# Designing a minibinder against a bacterial DUF3775 protein

A valine sits on a helix of the target, a bacterial DUF3775 domain-containing protein, offering a small hydrophobic foothold among glutamates. All structures and binding outcomes discussed here come from computation, and none has been measured.

Target sequence: MENMIELSKKTSDKIKLLFGNDEKQEVEDLLKIECGDNIPFCENRDQYGMERIRFAVLKLSEGNIGKLVEAIELAQIDWRDLLVAAGFGDDVEAHNKWKP

Starting 93-residue minibinder: MTYEEALSFVEDLLKNPTDGDEAWKKIKARKDDFFEFLSENFPNAKALLRASRESGLVKFLRPPSGGASVSLEEARERLRSFRKLLEAVKKLQ

Modelled complex:
């Protein structure tokens, strides 16, 4: 089994706010598999950083699967650009203030 | 937006060269229509992600860094990438 970085409760709650009931599981699975330990950032599987990246992906998705996929691909290519695009780039706490 | 509308948009921009910034402005104006099209034409998000990686969807829809100009060559490359994505959509039908 893969050693996936689990979704935080805050992340799961935001998914429920942004996506329909028939989409929630697919979104959760996609984040675990495609927006997890495969994102090149610092060592030690930083849970705070992973939550920040996943929040950026969810913010950019605006509840749309196509936009979610685009944001995940950007995270995989350049997670720093992802954070800047979400407005989280200059403040390590900005994602905590974001309300969907 | 239908497949035919998306294809016509891409083909018209490739056929009638403008500067890259004008091409990007036109792409940006239709961005929500493109995302709705993508959501409707793939069976699941994983299939869309796979097709996006192979076609370069991120480059098609990504704004230029720091307000940089988009060259004609870059705009054409972006349009060709989206055309590849449209071919993937057609294969799913």
């Amino acid at each position: 089994m893969e050693n996936m970085i689990e979704l935080s409760k805050k992340t799961s709650d935001k998914i429920k706010l942004l996506f329909g009931n028939d989409e929630k599981q697919e979104v959760e699975d996609l984040l675990k598999i495609e927006c997890g330990d495969n994102i090149p950032f610092c060592e030690n599987r930083d849970q705070y950083g992973m939550e920040r990246i996943r929040f950026a992906v969810l913010k950019l998705s605006e509840g749309n699967i196509g936009k979610l996929v685009e944001a995940i691909e950007l995270a995989q290519i350049d997670w720093r650009d992802l954070l800047v695009a979400a407005g989280f780039g200059d403040d390590v706490e900005a994602h905590n203030k974001w309300k969907p | 937006m239908t497949y035919e509308e998306a294809l016509s948009f891409v083909e018209d921009l490739l056929k009638n060269p403008t500067d890259g910034d004008e091409a990007w402005k036109k792409i940006k104006a239709r961005k929500d229509d493109f995302f709705e099209f993508l959501s409707e034409n793939f069976p699941n998000a994983k299939a869309l992600l796979r097709a996006s990686r192979e076609s370069g969807l991120v480059k098609f829809l990504r704004p230029p860094s720091g307000g940089a100009s988009v060259s004609l060559e870059e705009a054409r490359e972006r349009l060709r990438s989206f055309r590849k994505l449209l071919e993937a959509v057609k294969k799913l039908q």

Initially, the binder's second helix lies against target Asn64, Gly66, Lys67 and Glu70. Its third helix covers that valine, Val69, and reaches Glu26, Glu34, Glu73 and Gln76, while the following loop extends toward Leu74 and Asp81. Each trial mutates the best design so far, called the incumbent. All mutations are in the binder.

## Trial 1: F35A, S39G, S65R

Problem. In the second helix, Phe35 rests on target Gly66, Lys67 and Glu70, and Ser39 hydrogen-bonds to Asn64 and the Gly66 backbone. Loop residue Ser65 has no lasting contact. What do F35A, S39G and S65R do?

Solution. They are predicted to boost binding, and all are carried forward. Ala35 still meets Gly66 and Lys67, Gly39 grazes Ile65 and Gly66, and Arg65 forms salt bridges with target Asp78 and Asp81. Smaller side chains may let the helix settle closer while arginine complements an acidic patch, though the contributions cannot be separated.

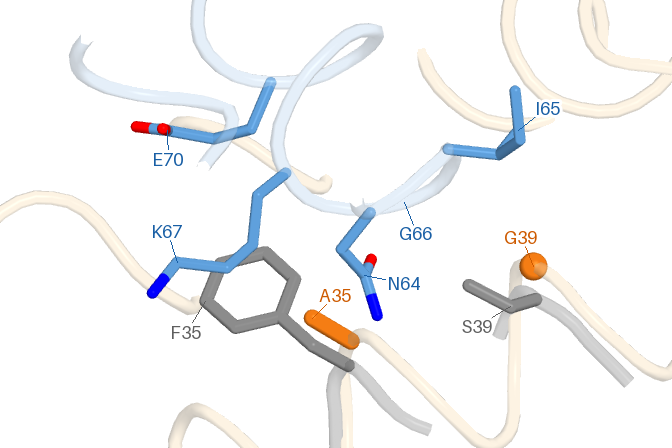
F35A and S39G near Asn64, Gly66, Lys67 and Glu70, with old side chains gray, new ones orange and target residues blue. Only one of the repeated predictions is pictured each time, with dashes for its possible hydrogen bonds; the description keeps to bonds found in a majority of the models.

## Trial 2: L57K, K59S

Problem. In the loop, Leu57 lies against target Glu70, while Lys59 has no consistent partner. How do L57K and K59S fare?

Solution. The variant ranks far better and becomes the incumbent. Lys57 makes no stable contact, and Ser59 only brushes target Glu73. Binder Arg62 shifts from Leu74 to Ile77, Val58 leaves Glu73, and Ala35 leaves Gly66. These contacts do not explain the gain, although lysine plausibly suits acidic surroundings better than leucine.

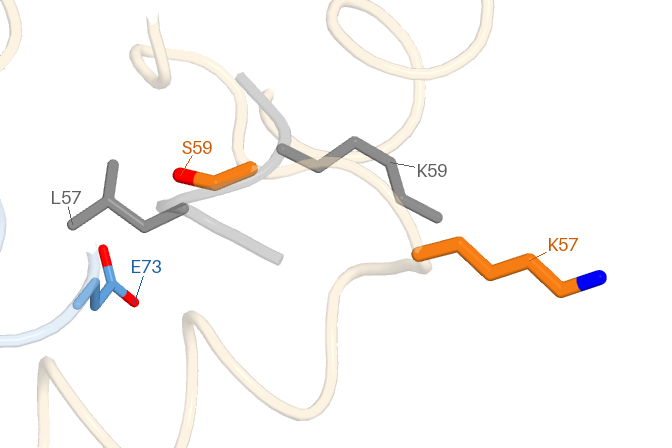
L57K and K59S near target Glu73, with the old binder superposed on the new pose.

## Trial 3: A45L, L49A

Problem. In the third helix, the Ala45 backbone hydrogen-bonds to target Glu26, and Leu49 sits against Glu34, Val69 and Glu73. What follows from A45L and L49A?

Solution. The pair is computed to be highly unfavorable, and the binder cannot be placed reliably. Leucine may crowd position 45, or alanine may leave Val69 poorly covered.

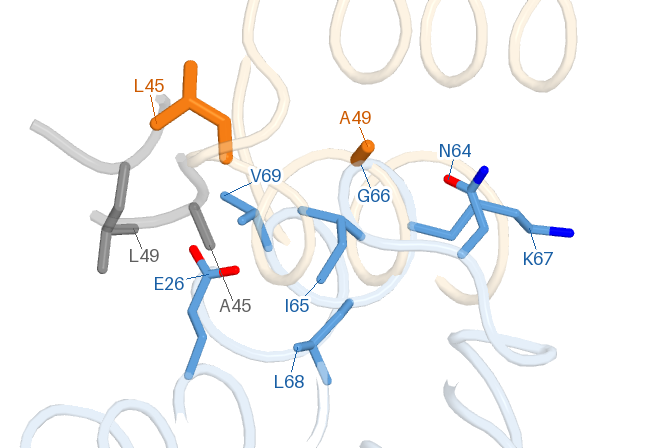
A45L and L49A superposed on the earlier pose, near target Glu26, Ile65 and Val69.

## Trial 4: R53Q

Problem. Arg53, in the third helix, forms a salt bridge with target Glu34 and a hydrogen bond with Gln76. What is the effect of R53Q?

Solution. This mutation alone is predicted to diminish binding sharply, leaving the pose uncertain. Glutamine can hydrogen-bond but is shorter and neutral, so arginine's charge and reach probably matter.

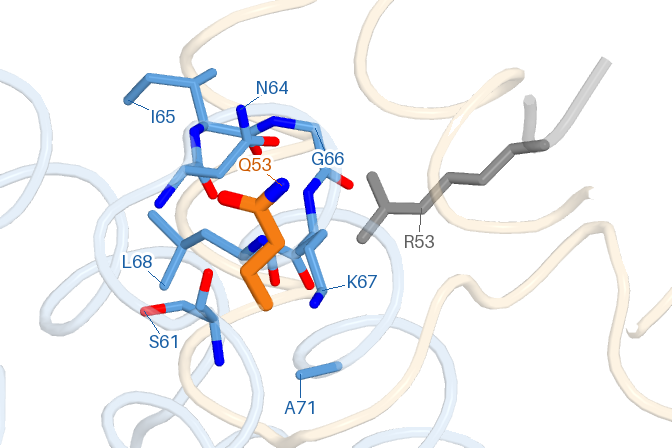
R53Q superposed on the earlier pose, with target Asn64, Lys67 and Ala71 among the residues drawn.

## Trial 5: D32S, A35M, L49M

Problem. Second-helix Asp32 makes a salt bridge with target Lys67 but lies near the like-charged Glu62. Ala35 also touches Lys67, and Leu49 covers Val69. How do D32S, A35M and L49M compare?

Solution. The variant is inferior by the score. Ser32 hardly reaches Lys67, Met35 spreads over Gly66, Lys67 and Glu70, and Met49 keeps Glu34 and Val69 while trading Glu73 for Ile72. Binder Lys31 gains packing on Glu70 and Arg62 pairs with Asp81, but Arg53 loses Gln76. The lost polar interactions may outweigh the additions.

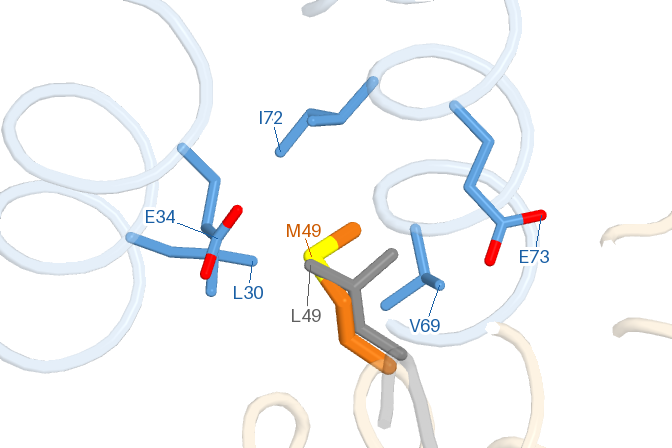
L49M among target Leu30, Glu34, Val69, Ile72 and Glu73.

## Trial 6: E36R, S52P, R53Q

Problem. Second-helix Glu36 skims target Asn64 and Lys67. In the third helix, Ser52 hydrogen-bonds to Glu73 and Arg53 holds Glu34 and Gln76. Where do E36R, S52P and R53Q rank?

Solution. They rank far worse, with no dependable pose. R53Q is already costly alone and could account for this. Proline also removes a hydroxyl and tends to break helices.

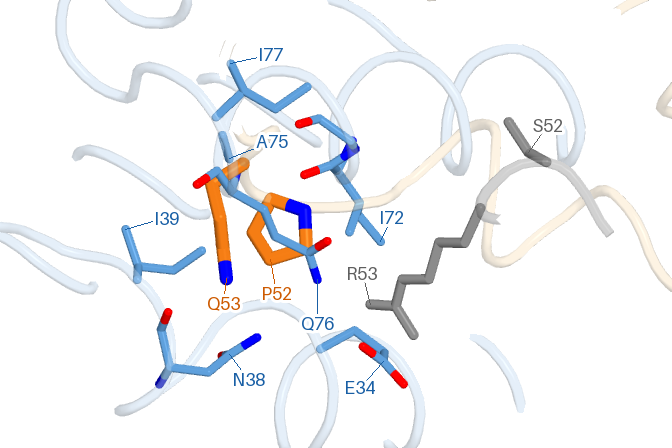
S52P and R53Q superposed on the earlier pose, near target Glu34, Glu73 and Gln76.

## Trial 7: K31N, L48W

Problem. Second-helix Lys31 forms a salt bridge with target Glu70, and third-helix Leu48 presses against Val69. What happens with K31N and L48W?

Solution. Together they are predicted to destabilize the complex greatly, and its arrangement is unresolved. Asparagine gives up the positive charge, and tryptophan may not fit leucine's space.

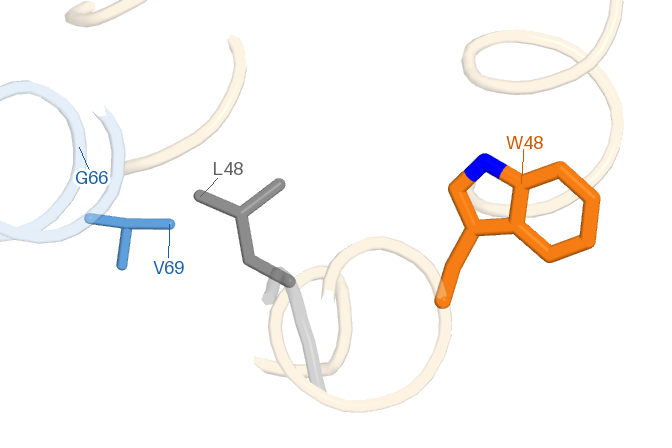
L48W superposed on the earlier pose, beside target Gly66 and Val69.

## Trial 8: K31E, K46R, L48I

Problem. Lys31 pairs with target Glu70, third-helix Lys46 grazes Glu26 and Leu30, and Leu48 meets Val69. How do K31E, K46R and L48I perform?

Solution. The result is much inferior by the score and lacks a trustworthy pose. K46R preserves charge, but Glu31 would face another acid, and isoleucine branches nearer the backbone than leucine. Repulsion or altered shape could be responsible.

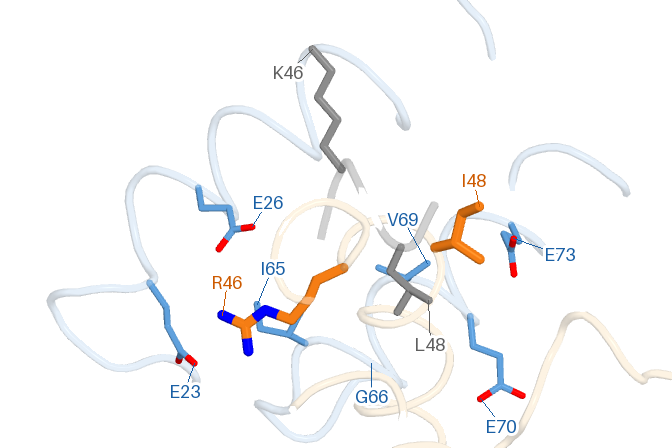
L48I and K46R superposed on the earlier pose, near target Glu26, Ile65 and Val69.

## Trial 9: N44Q, R62L

Problem. Both positions are in loops: Asn44 lightly touches target Glu26, and Arg62 lies on Ile77. What comes of N44Q and R62L?

Solution. A steep drop in binding is predicted, and no reliable placement emerges. Leucine could pack against isoleucine, but lacks arginine's length and charge near acidic Asp81. The longer Gln44 may also contribute.

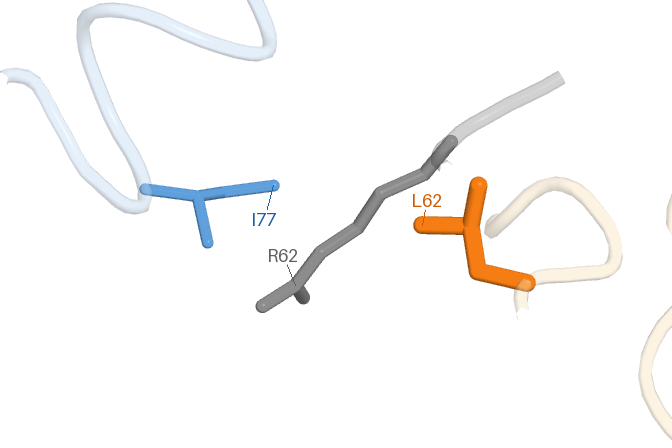
R62L superposed on the earlier pose, beside target Ile77.

## Trial 10: A35R, L49D

Problem. Ala35 touches target Lys67, while Leu49 spans Glu34, Val69 and Glu73. What do A35R and L49D bring?

Solution. The computed effect is strongly unfavorable, with the pose in doubt. Each could bring like charges together, Arg35 beside Lys67 and Asp49 between glutamates. Aspartate is also a poor partner for valine.

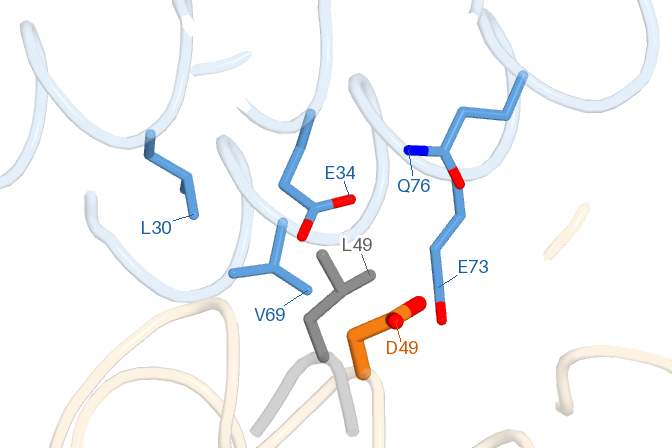
L49D superposed on the earlier pose, among target Glu34, Val69 and Glu73.

## Trial 11: A35E, G39S, N44H

Problem. Ala35 meets target Lys67, Gly39 skims Gly66, and Asn44 brushes Glu26. How does the design respond to A35E, G39S and N44H?

Solution. It ranks much worse and cannot be positioned with confidence. Glu35 might pair with Lys67, but would also approach Glu70. All the replacements are larger, so crowding is another possibility.

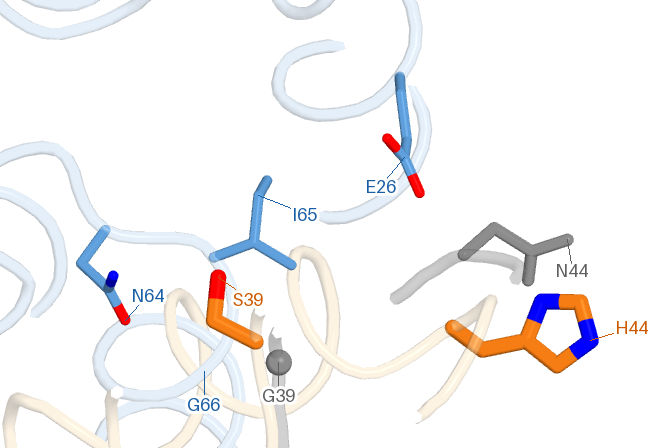
N44H and G39S superposed on the earlier pose, near target Glu26, Asn64 and Gly66.

## Trial 12: D32E, E36R, R62N

Problem. Asp32 pairs with target Lys67 near Glu62, Glu36 grazes Asn64 and Lys67, and Arg62 rests on Ile77. What results from D32E, E36R and R62N?

Solution. These mutations are predicted to diminish binding substantially. Glu32 retains both the salt bridge and its like-charged neighbor, while Arg36 only brushes Asn64. Asn62 leaves Ile77 to hydrogen-bond with Glu70's side chain and backbone, and binder Ala45 gains Ile65. The new bonds may not repay the lost packing, and Arg36 could repel Lys67.

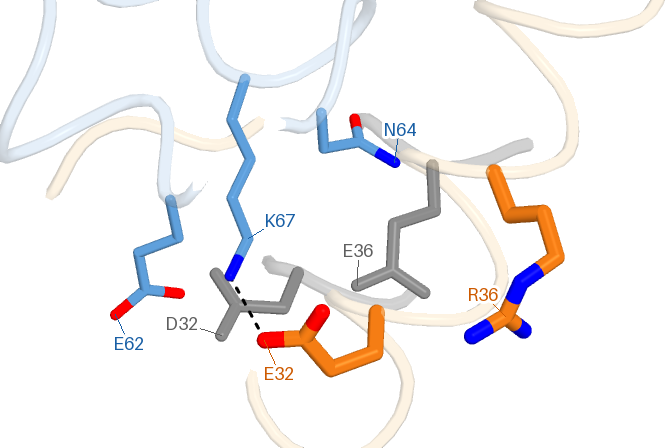
D32E and E36R near target Glu62, Asn64 and Lys67.

## Trial 13: L49F, R62E

Problem. Leu49 covers target Val69 between glutamates, and Arg62 contacts Ile77. What is expected of L49F and R62E?

Solution. The pair is computed to be very unfavorable, yielding no credible pose. A rigid ring may fit poorly at position 49, and Glu62 reverses the charge near target Asp81.

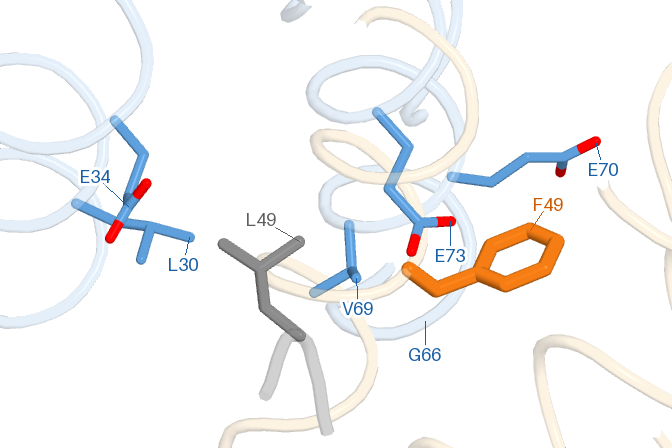
L49F superposed on the earlier pose, near target Leu30, Glu34, Val69 and Glu73.

## Trial 14: N41S

Problem. Asn41, in the second helix, makes no persistent contact with the target. What does N41S do?

Solution. It is predicted to boost binding greatly and joins the incumbent. Ser41 has no steady target contact either, but binder Ala45 now packs against Leu30, and Lys57 forms salt bridges with Glu70 and Glu73. The effect is presumably indirect, perhaps a subtle change in how the helices sit.

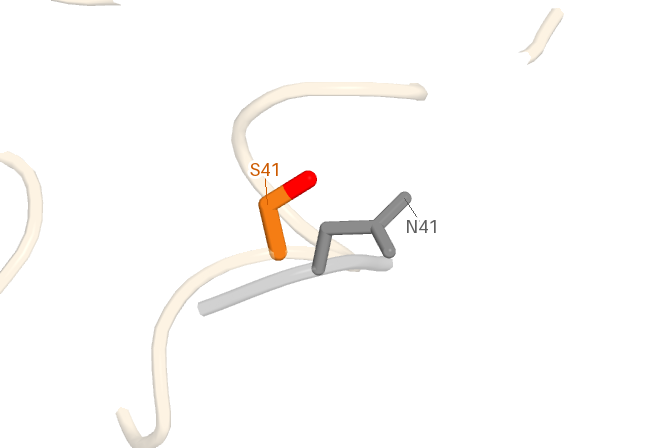
N41S, with no target residue close enough to be drawn.

## Trial 15: L48V

Problem. Leu48 lies against target Val69. How does L48V compare?

Solution. It ranks far worse, and the pose becomes uncertain. Both residues are hydrophobic, so shape probably matters. Valine is shorter and less suited to helices, and the isoleucine and tryptophan variants are consistent with a specific fit for leucine.

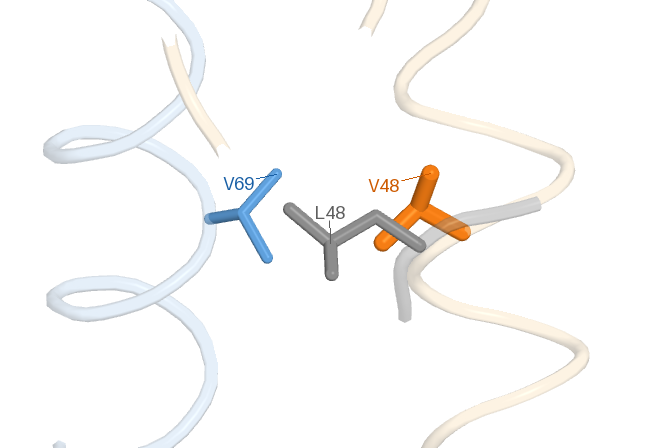
L48V beside target Val69.

## Trial 16: E36F, L38P, R62N

Problem. In the second helix, Glu36 skims target Asn64 and Lys67, and Leu38 brushes Glu70. Arg62 now lies across Leu74 and Ile77. What follows from E36F, L38P and R62N?

Solution. Severe destabilization of the complex is predicted, without a reliable pose. Proline may disrupt the helix, phenylalanine faces polar neighbors, and asparagine probably cannot span arginine's hydrophobic patch.

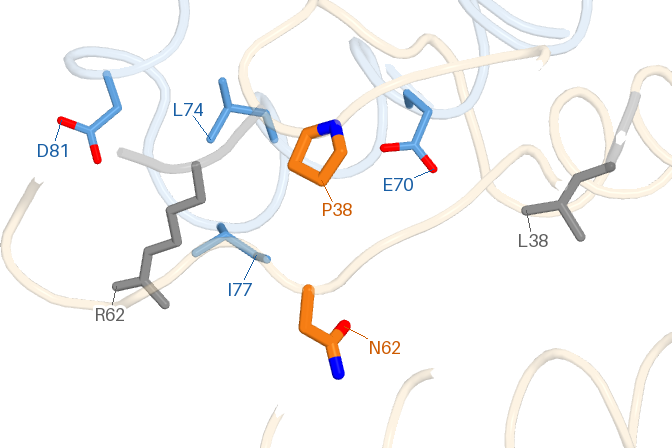
R62N and L38P superposed on the earlier pose, near target Glu70, Leu74, Ile77 and Asp81.

## The final design

The best design comes from trial 14 and carries F35A, S39G, N41S, L57K, K59S and S65R. It ranks far better than the start, with a confidently predicted interface.

Final sequence: MTYEEALSFVEDLLKNPTDGDEAWKKIKARKDDFAEFLGESFPNAKALLRASRESGKVSFLRPPRGGASVSLEEARERLRSFRKLLEAVKKLQ

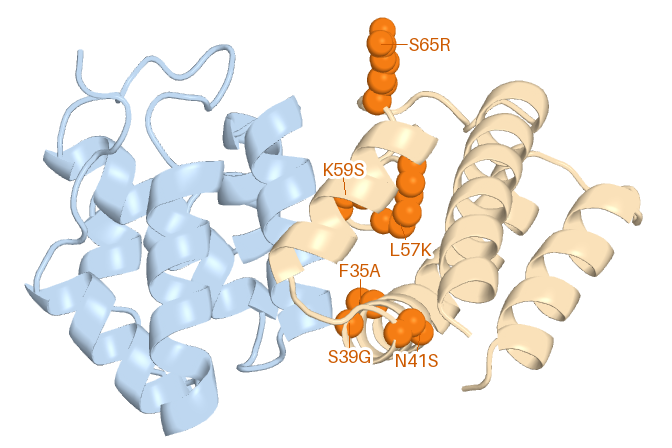
The final complex, with the target pale blue, the binder pale orange and side chains that differ from the start as orange spheres.

## What this target wants

The predictions favor hydrophobic cover for target Val69, supplied by binder Leu48 and Leu49, with positive charge facing the surrounding acids. Arg53 pairs with Glu34 and hydrogen-bonds to Gln76, and Lys57 bridges Glu70 and Glu73. Target Lys67 takes an acidic partner, Asp32. Single mutations support Leu48 and Arg53 most directly, along with Ser41 away from the interface.

Small residues appear to suit binder positions 35, 39 and 45, where the helices approach the target. Hydroxyls serve the glutamates, with Ser52 bonding to Glu73 and Ser59 to Glu70. Further along the loop, the Phe60 backbone also bonds to Glu70, Leu61 meets Glu70 and Ala71, the long Arg62 covers Leu74 and Ile77, and Pro63 rests on Asp81.

The predictions disfavor shortening Leu48 or neutralizing Arg53. With less certainty, because the mutations come in groups, they also argue against replacing Leu49 or Arg62, enlarging Ala35, putting acids opposite acids, and placing proline within the contacting helices.